The target was a bacterial acyl carrier protein, with the sequence: MMDRKEIEQKVKEILADRLDIDIEKIKLDSDLVDELGMDSFIAVELMFELKEKLGINVSEKEFSNIGTVRDIVNFIRKNRAK

The starting nanobody, numbered sequentially along its chain, was: QVQLQESGGGLVQAGGSLRLSCAASGRTFSIYAMGWFRQAPGKEREFVATVTWSDGSTVYADFVKGRFTLSRDNAKNMVYLQMNSLKPEDTAVYYCGASQNFVGLRRPRAYDYWGQGTQVTVSS

Backbone model:
Amino acid sequence: MMDRKEIEQKVKEILADRLDIDIEKIKLDSDLVDELGMDSFIAVELMFELKEKLGINVSEKEFSNIGTVRDIVNFIRKNRAK
Amino acid sequence: QVQLQESGGGLVQAGGSLRLSCAASGRTFSIYAMGWFRQAPGKEREFVATVTWSDGSTVYADFVKGRFTLSRDNAKNMVYLQMNSLKPEDTAVYYCGASQNFVGLRRPRAYDYWGQGTQVTVSS
């Protein structure tokens, strides 16, 4: 079972890889769109990786409603607890 | 590319209702989401509600608290904002926005196209 810090690190690793940015520039309060440049294409790739690597299904509604890296981490923690 | 036209604004007493409409025309197949924002004098544009085109899911600002309902008519490329239990604080210019993205739709920067706005004035 992954704890909060393990989930946080995994999310940052996926984001760094998908967005091709330095992982040290990704912080929990980083804005996904304004600071990290996430768009629908990258979000779909992230959804596939979350499903494949963590078994978590994330819908478009979740991405339309979330704004920061912390929001992604919190969603994962909530869904892995079930 | 995409043109947006709002309608339905006006003057209404507190507690009253209005229905705003937004018509999209042009290359509408590229629209992923449509939403409403509002701007009161001297304030920044504020998120009200948005709906995604693919599955019709909606997101609302917390201040809405069930008073507003966003709906769509895919055949006419229209979205509607039914506003009930209006308060003087709802007074603003309401803008329709359209986005080619589904990420971060609470932010104005997510929207690629905007209408000219329609005035809503709620008197006490």

All structures and outcomes described here were computational predictions, and none was measured in an assay.

In the first round, with N101M+R109S, the binder was expected to bind less tightly than the starting design, which served as the baseline. Both replacements lay in the binder's CDR3, where a polar amide became a flexible hydrophobic side chain and a long cation became a small hydroxyl. Neither design could be placed on the target with confidence, so no contact could account for the decline.

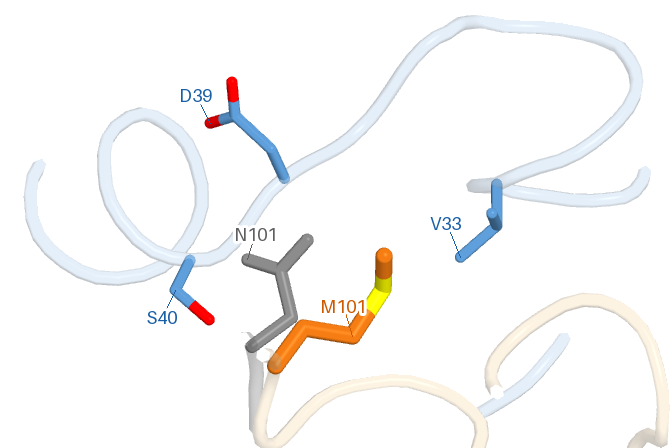
N101M near target Val33, Asp39 and Ser40, with the old side chain gray, the new one orange and the target's residues blue, as in all close-ups. These views use one predicted model apiece and draw its polar contacts as dashes; only those that persist from model to model count as bonds in the text.

In round 2, the predicted binding of the F102Y+R107S variant fell short of the baseline. These replacements added a hydroxyl to an aromatic ring in CDR3 and removed a positive charge further along the loop. Losing a cation could be costly against an acidic protein, but the binding mode remained too uncertain to test that idea.

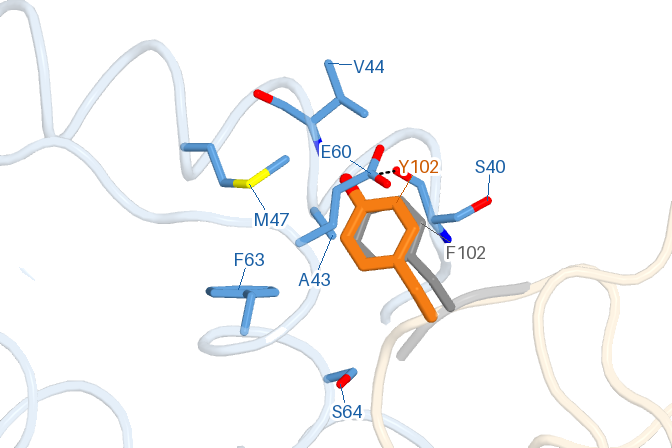
F102Y among target Ser40, Ala43, Val44, Met47, Glu60, Phe63 and Ser64.

In the S54N+F102N+G104L variant of round 3, modelled recognition of the target was poorer than in the baseline. Besides introducing an amide into CDR2, it exchanged the large nonpolar ring of binder Phe102 for a small polar group and put a branched side chain in place of flexible Gly104. With no reliable complex, the three effects could not be separated.

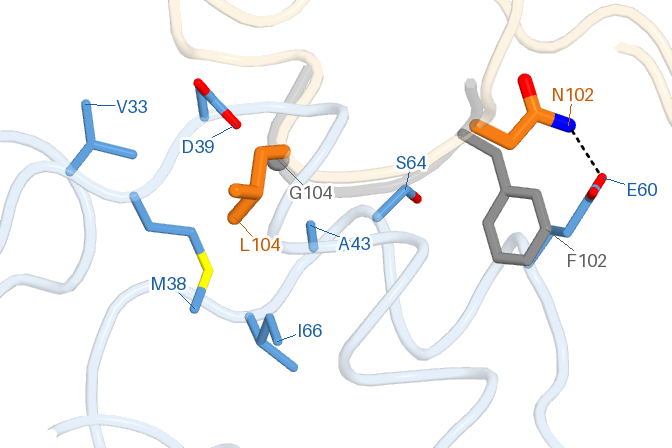
F102N and G104L near target Val33, Met38, Ala43, Ser64 and Ile66, with the old binder laid onto the new pose.

With T58W+L105S+R107K, in round 4, the binder was expected to bind more weakly. CDR2 gained a bulky indole, while CDR3 lost a hydrophobic side chain and traded a guanidinium group for an amine of the same charge. The position on the target was again unresolved, and the cause remained open.

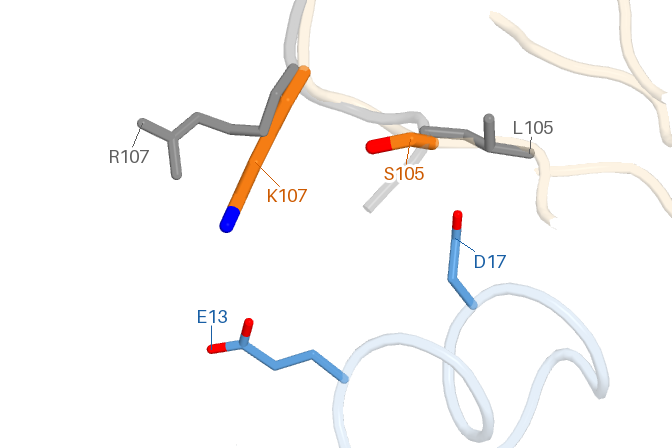
R107K and L105S with target Glu13 and Asp17, the old binder laid onto the new pose.

The F102I+R107E variant of round 5 was predicted to underperform the baseline. Isoleucine kept binder position 102 hydrophobic but lacked the flat ring, and glutamate reversed the charge at position 107. Repulsion from the target's many carboxylates was plausible, although there were no dependable contacts to support it.

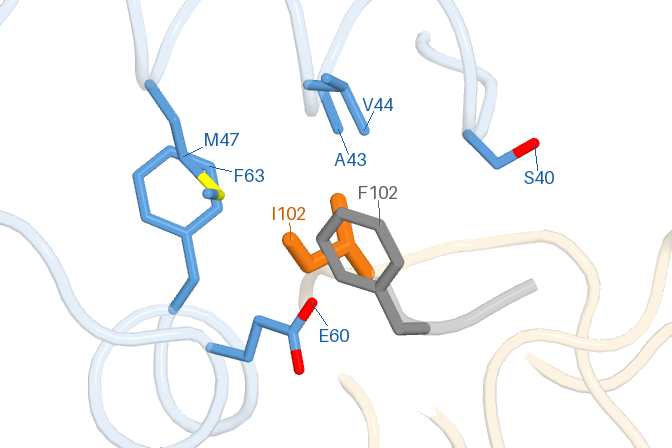
F102I among target Ser40, Ala43, Val44, Met47, Glu60 and Phe63.

In round 6, the Y32W+F102Y variant showed poorer computed recognition than the baseline. Both positions stayed aromatic, with CDR1 exchanging a phenol for a larger indole and CDR3 gaining a hydroxyl. The model gave no trustworthy arrangement of the two proteins from which to explain the loss.

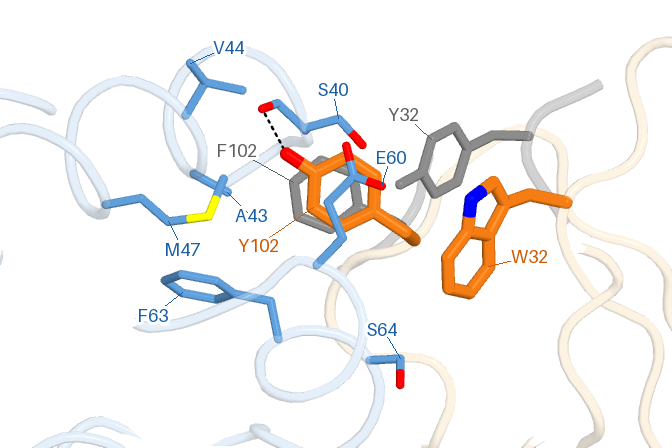
F102Y and Y32W with target Ser40, Val44, Met47, Glu60, Phe63 and Ser64.

With T58N+F102Y+R106Y, in round 7, binding was expected to be less tight. This variant exchanged one polar CDR2 residue for another and put tyrosines in place of a phenylalanine and an arginine in CDR3, again without a well-defined complex. Every variant so far that altered binder Phe102 had fared worse, which hinted that the residue mattered, though it had never been changed alone.

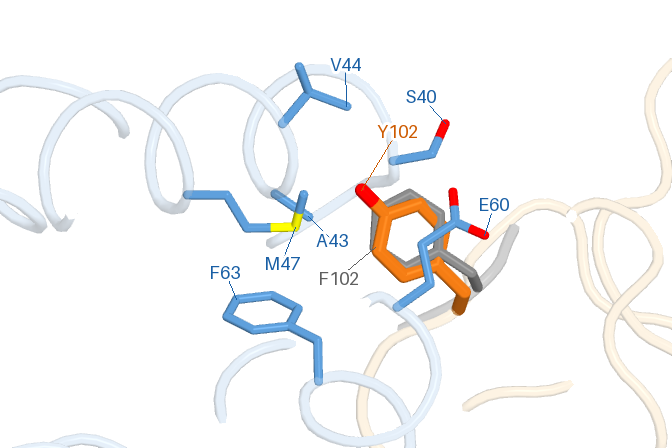
F102Y beside target Ser40, Ala43, Val44, Met47, Glu60 and Phe63.

In round 8, the predicted binding of the D55S+L105M variant roughly paralleled the baseline. Removing a negative charge from CDR2 and swapping one hydrophobic CDR3 side chain for another left the binding mode as uncertain as before. The starting design remained the baseline.

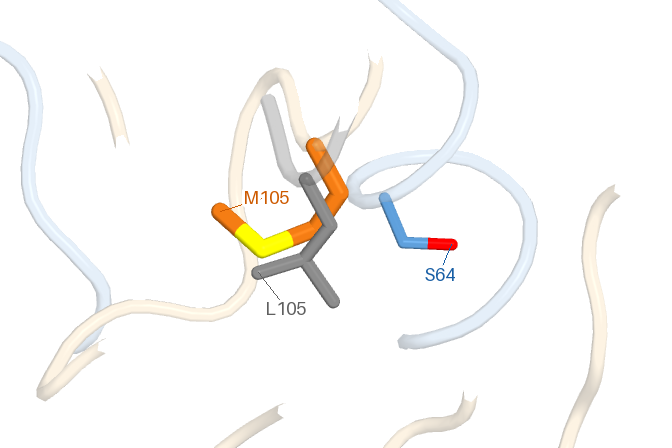
L105M beside target Ser64.

In the N101M+R109S+A110G variant of round 9, predicted recognition improved over the baseline, and all three replacements were carried forward. The nanobody now took up a defined position on the target. Binder Met101 rested against target Val33, while binder Ser109 hydrogen-bonded to the loop residue Asp31 and lay against the helical residues Val33 and Asp34.

This variant differed from that of round 1 only by A110G, so the glycine made the difference in this background. Yet Gly110 had no persistent contact with the target. Its effect was presumably indirect: removing a methyl group and freeing the backbone may have let CDR3 adopt a shape that fitted. Whether it would have helped without the other two replacements was not tested.

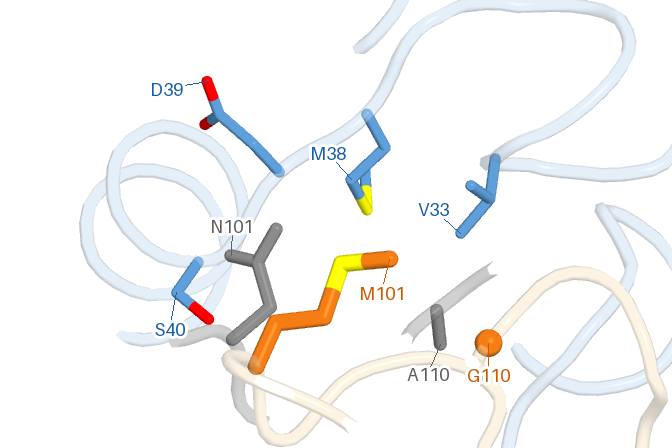
N101M and A110G with target Val33, Met38, Asp39 and Ser40.

With V59D+M101R+R106Q, in round 10, the binder was expected to bind about as tightly as the baseline, and the replacements were not kept. In CDR2, Val59 had only grazed target Asn65, whereas Asp59 formed a salt bridge with target Lys61. Binder Arg101 leaned on target Val33 as the methionine had, and Gln106 preserved the arginine's hydrogen bond and packing with target Asn65. A main-chain hydrogen bond also appeared between binder Gly104 and target Ser64. The added polar interactions brought no net benefit, perhaps because exposed groups pay for such pairings by giving up water.

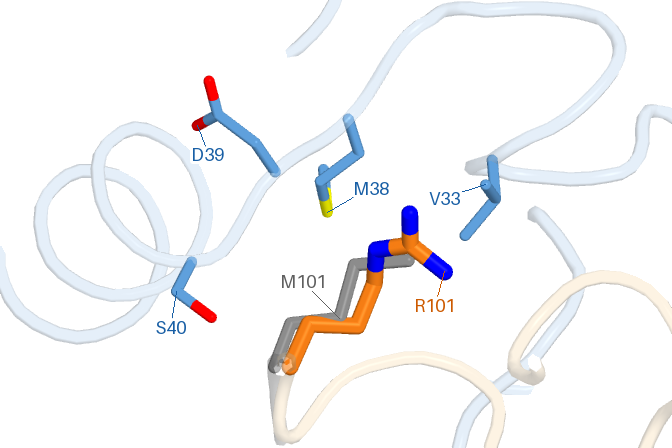
M101R near target Val33, Met38, Asp39 and Ser40.

In round 11, the modelled binding of the V103F+S109G variant fell far below the baseline, and the complex was no longer well defined. Binder Val103 had nestled against target Val33, Met38 and Phe63, a hydrophobic site that may have been too tight for a phenyl ring. At the same time, glycine removed the hydroxyl with which binder Ser109 could bond to target Asp31. Either change, or both, could have been responsible.

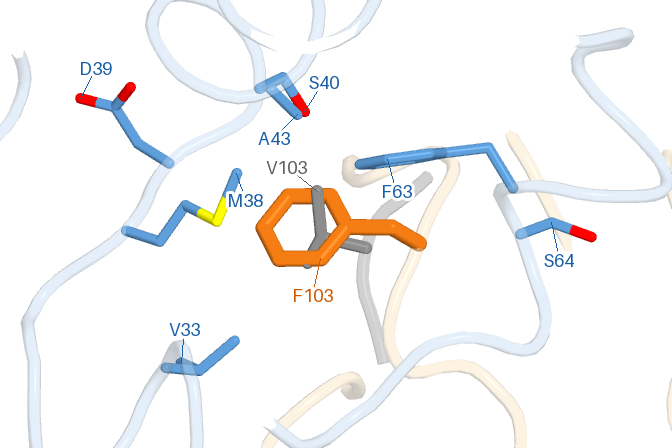
V103F among target Val33, Met38, Asp39, Ser40, Ala43, Phe63 and Ser64.

In the F102H+G104W variant of round 12, computed recognition was far poorer than in the baseline, with no reliable placement on the target. Binder Phe102 had lain against target Ser40, Ala43, Val44, Met47, Glu60 and Phe63, a largely nonpolar helical surface, and its backbone had hydrogen-bonded to Ser40. The smaller, more polar histidine was probably a poor match for that surface. Binder Gly104 had approached closely enough to form a main-chain hydrogen bond with target Ile66, which probably left little room for tryptophan.

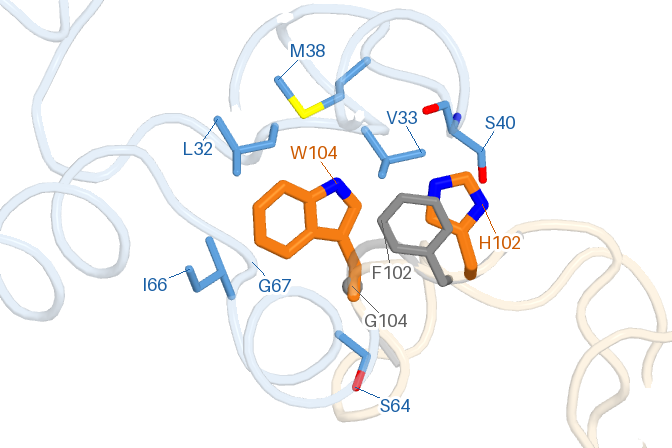
F102H and G104W near target Val33, Met38, Ser40, Ser64 and Ile66, with the variant laid onto the earlier design's pose.

With S57W+M101N, in round 13, the binder was expected to bind more tightly, and this variant became the baseline. In CDR2, Ser57 had scarcely reached target Lys61, whereas Trp57 packed against it, as an indole can against the aliphatic stem of a lysine. Restoring the original asparagine at binder position 101 exchanged the contact with target Val33 for packing on Ser40 and hydrogen bonds to its side chain and backbone. Binder Ser109 also lost its contact with Val33. Both replacements made new interactions, so neither could be credited alone.

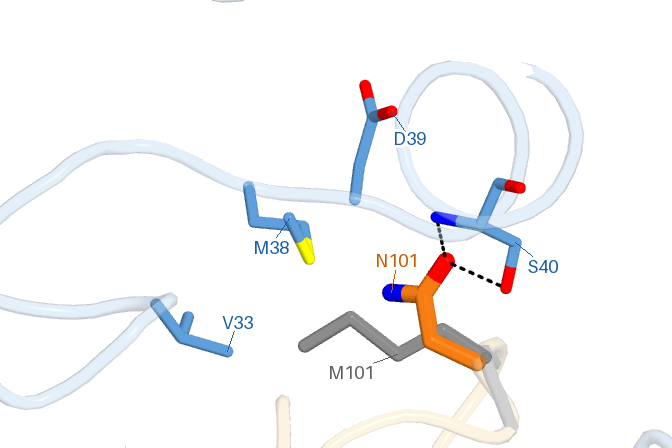
M101N near target Val33, Met38, Asp39 and Ser40.

The G104K+L105K variant of round 14 was predicted to underperform the baseline by a wide margin and lost its defined position on the target. Binder Gly104 and Leu105 had made main-chain hydrogen bonds with target Ile66 and Ser64, respectively, and the leucine had also rested on Ser64. Two long, charged side chains may have prevented this close approach of the backbones. Like the leucine and tryptophan tried earlier, lysine was probably too large for position 104, and extra positive charge was evidently not enough to suit this acidic target.

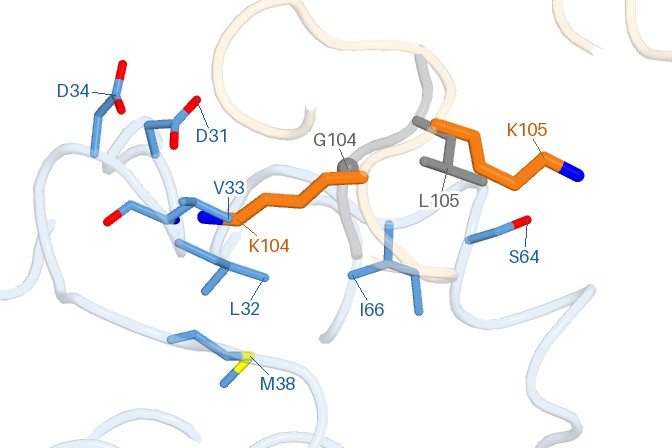
G104K and L105K near target Asp31, Val33, Asp34, Met38, Ser64 and Ile66, with the variant laid onto the earlier design's pose.

In round 15, the V59L+N101D variant showed far poorer predicted recognition than the baseline. Binder Leu59 packed on target Ser64, where the valine had only brushed Asn65. Binder Asp101 still touched target Ser40 but lacked the asparagine's hydrogen bonds, and Phe102 lost both its packing and its backbone hydrogen bond with that residue. Binder Val103 shifted from target Val33 to Asp39 and Ser40, while Ser109 gained a hydrogen bond to target Asp34.

Methionine and arginine had been accommodated at position 101 without hydrogen bonds to Ser40, so the loss of those bonds was an unlikely explanation by itself. A negative charge near target Asp39 may instead have displaced the loop, although a contribution from Leu59 could not be excluded.

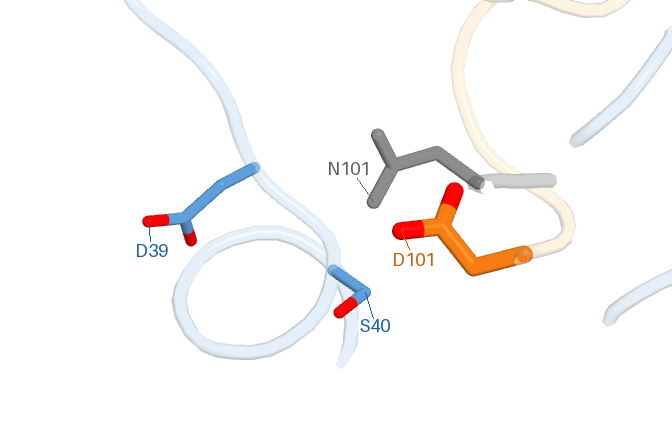
N101D beside target Asp39 and Ser40.

With W57S+G104S, in round 16, the binder was expected to bind more tightly, and both replacements entered the baseline. Binder position 57 returned to a serine that only skimmed target Lys61, so the tryptophan's packing was dispensable in this background. Binder Ser104 retained the glycine's main-chain hydrogen bond with target Ile66, added another with Ser64, and used its hydroxyl to bond to the Ile66 backbone. These contacts made G104S the likelier source of the gain, though it was not tested alone. Serine appeared small enough to fit where larger residues had not, while offering a partner to the target's exposed backbone.

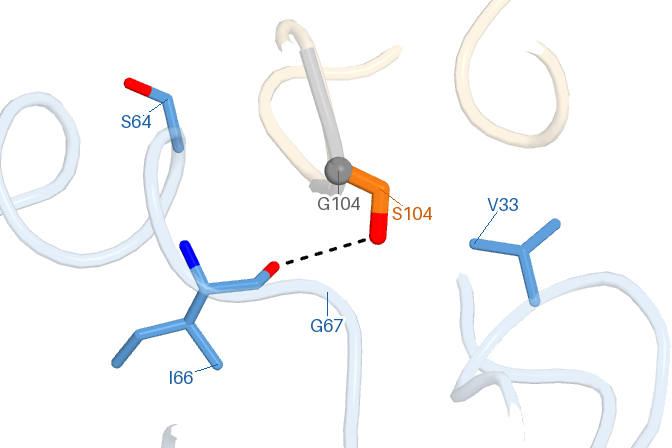
G104S with target Val33, Ser64, Ile66 and Gly67.

In round 17, the predicted binding of the L105Q+R106L variant surpassed the baseline, and both replacements were retained. Binder Gln105 kept the leucine's main-chain hydrogen bond and packing with target Ser64, while Leu106 still lay against target Asn65 but gave up the arginine's hydrogen bond. Elsewhere, binder Val103 gained contact with target Ser40, and Arg107 with Thr68, whereas Asn101 and Phe102 lost their hydrogen bonds to Ser40. The improvement thus came despite lost hydrogen bonds. The loop may have settled into a better overall fit, but the contacts did not clearly explain the result.

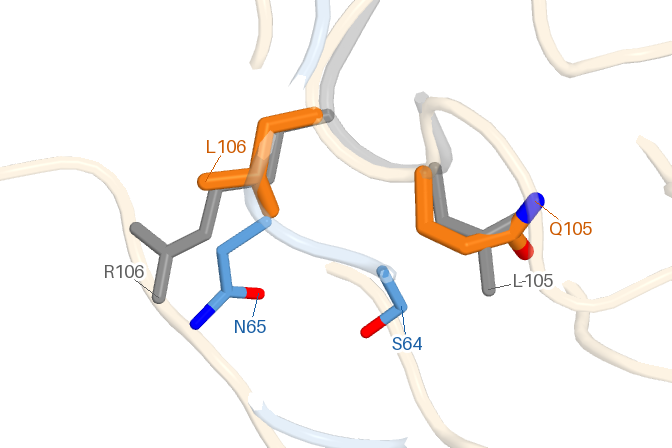
R106L and L105Q beside target Ser64 and Asn65.

The round 17 variant was the best design overall, with a confidently modelled interface and far better predicted binding than the starting nanobody. It carried G104S+L105Q+R106L+R109S+A110G, all in CDR3, and its sequence was: QVQLQESGGGLVQAGGSLRLSCAASGRTFSIYAMGWFRQAPGKEREFVATVTWSDGSTVYADFVKGRFTLSRDNAKNMVYLQMNSLKPEDTAVYYCGASQNFVSQLRPSGYDYWGQGTQVTVSS

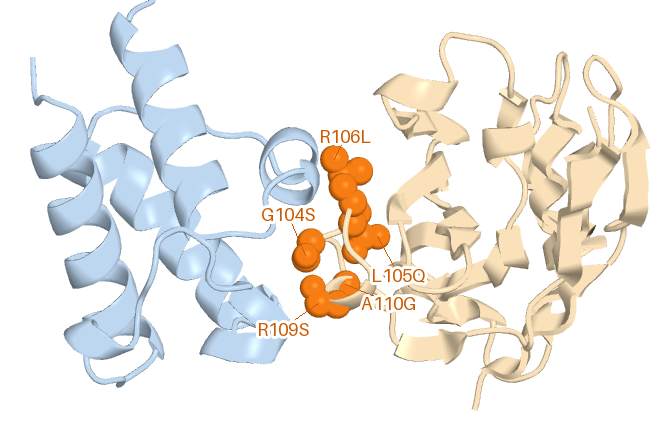
The whole final complex, with the target pale blue, the binder pale orange and the side chains that differ from the start shown as orange spheres.

Taken together, the predictions favored an interface carried by CDR3 and centred on binder Phe102, whose nonpolar ring covered target Ser40, Ala43, Val44, Met47, Glu60 and Phe63. Beside it, they favored a neutral Asn101 and a compact Val103, both against target Ser40. Position 104 suited a small residue, with serine preferred, although its hydrogen bonds were not among the contacts of the final model. Position 105 bonded to target Ser64 through its backbone and accepted leucine or glutamine, while position 106 packed on target Asn65 and needed no charge.

Further along the loop, the preferred design paired binder Arg107 with target Asp31 in a salt bridge and rested it on Gly67 and Thr68. A small polar Ser109 hydrogen-bonded to the same aspartate and packed on Val33 and Asp34, and Gly110 apparently helped through loop shape. Outside CDR3, binder Tyr32 hydrogen-bonded to target Glu60, and Thr52 and Ser57 to Lys61. Although these changes were only tested in combination, the predictions argued against replacing Phe102 or Arg107, placing an acid at position 101, crowding positions 103 and 104 with large side chains, or stripping the side chain from Ser109.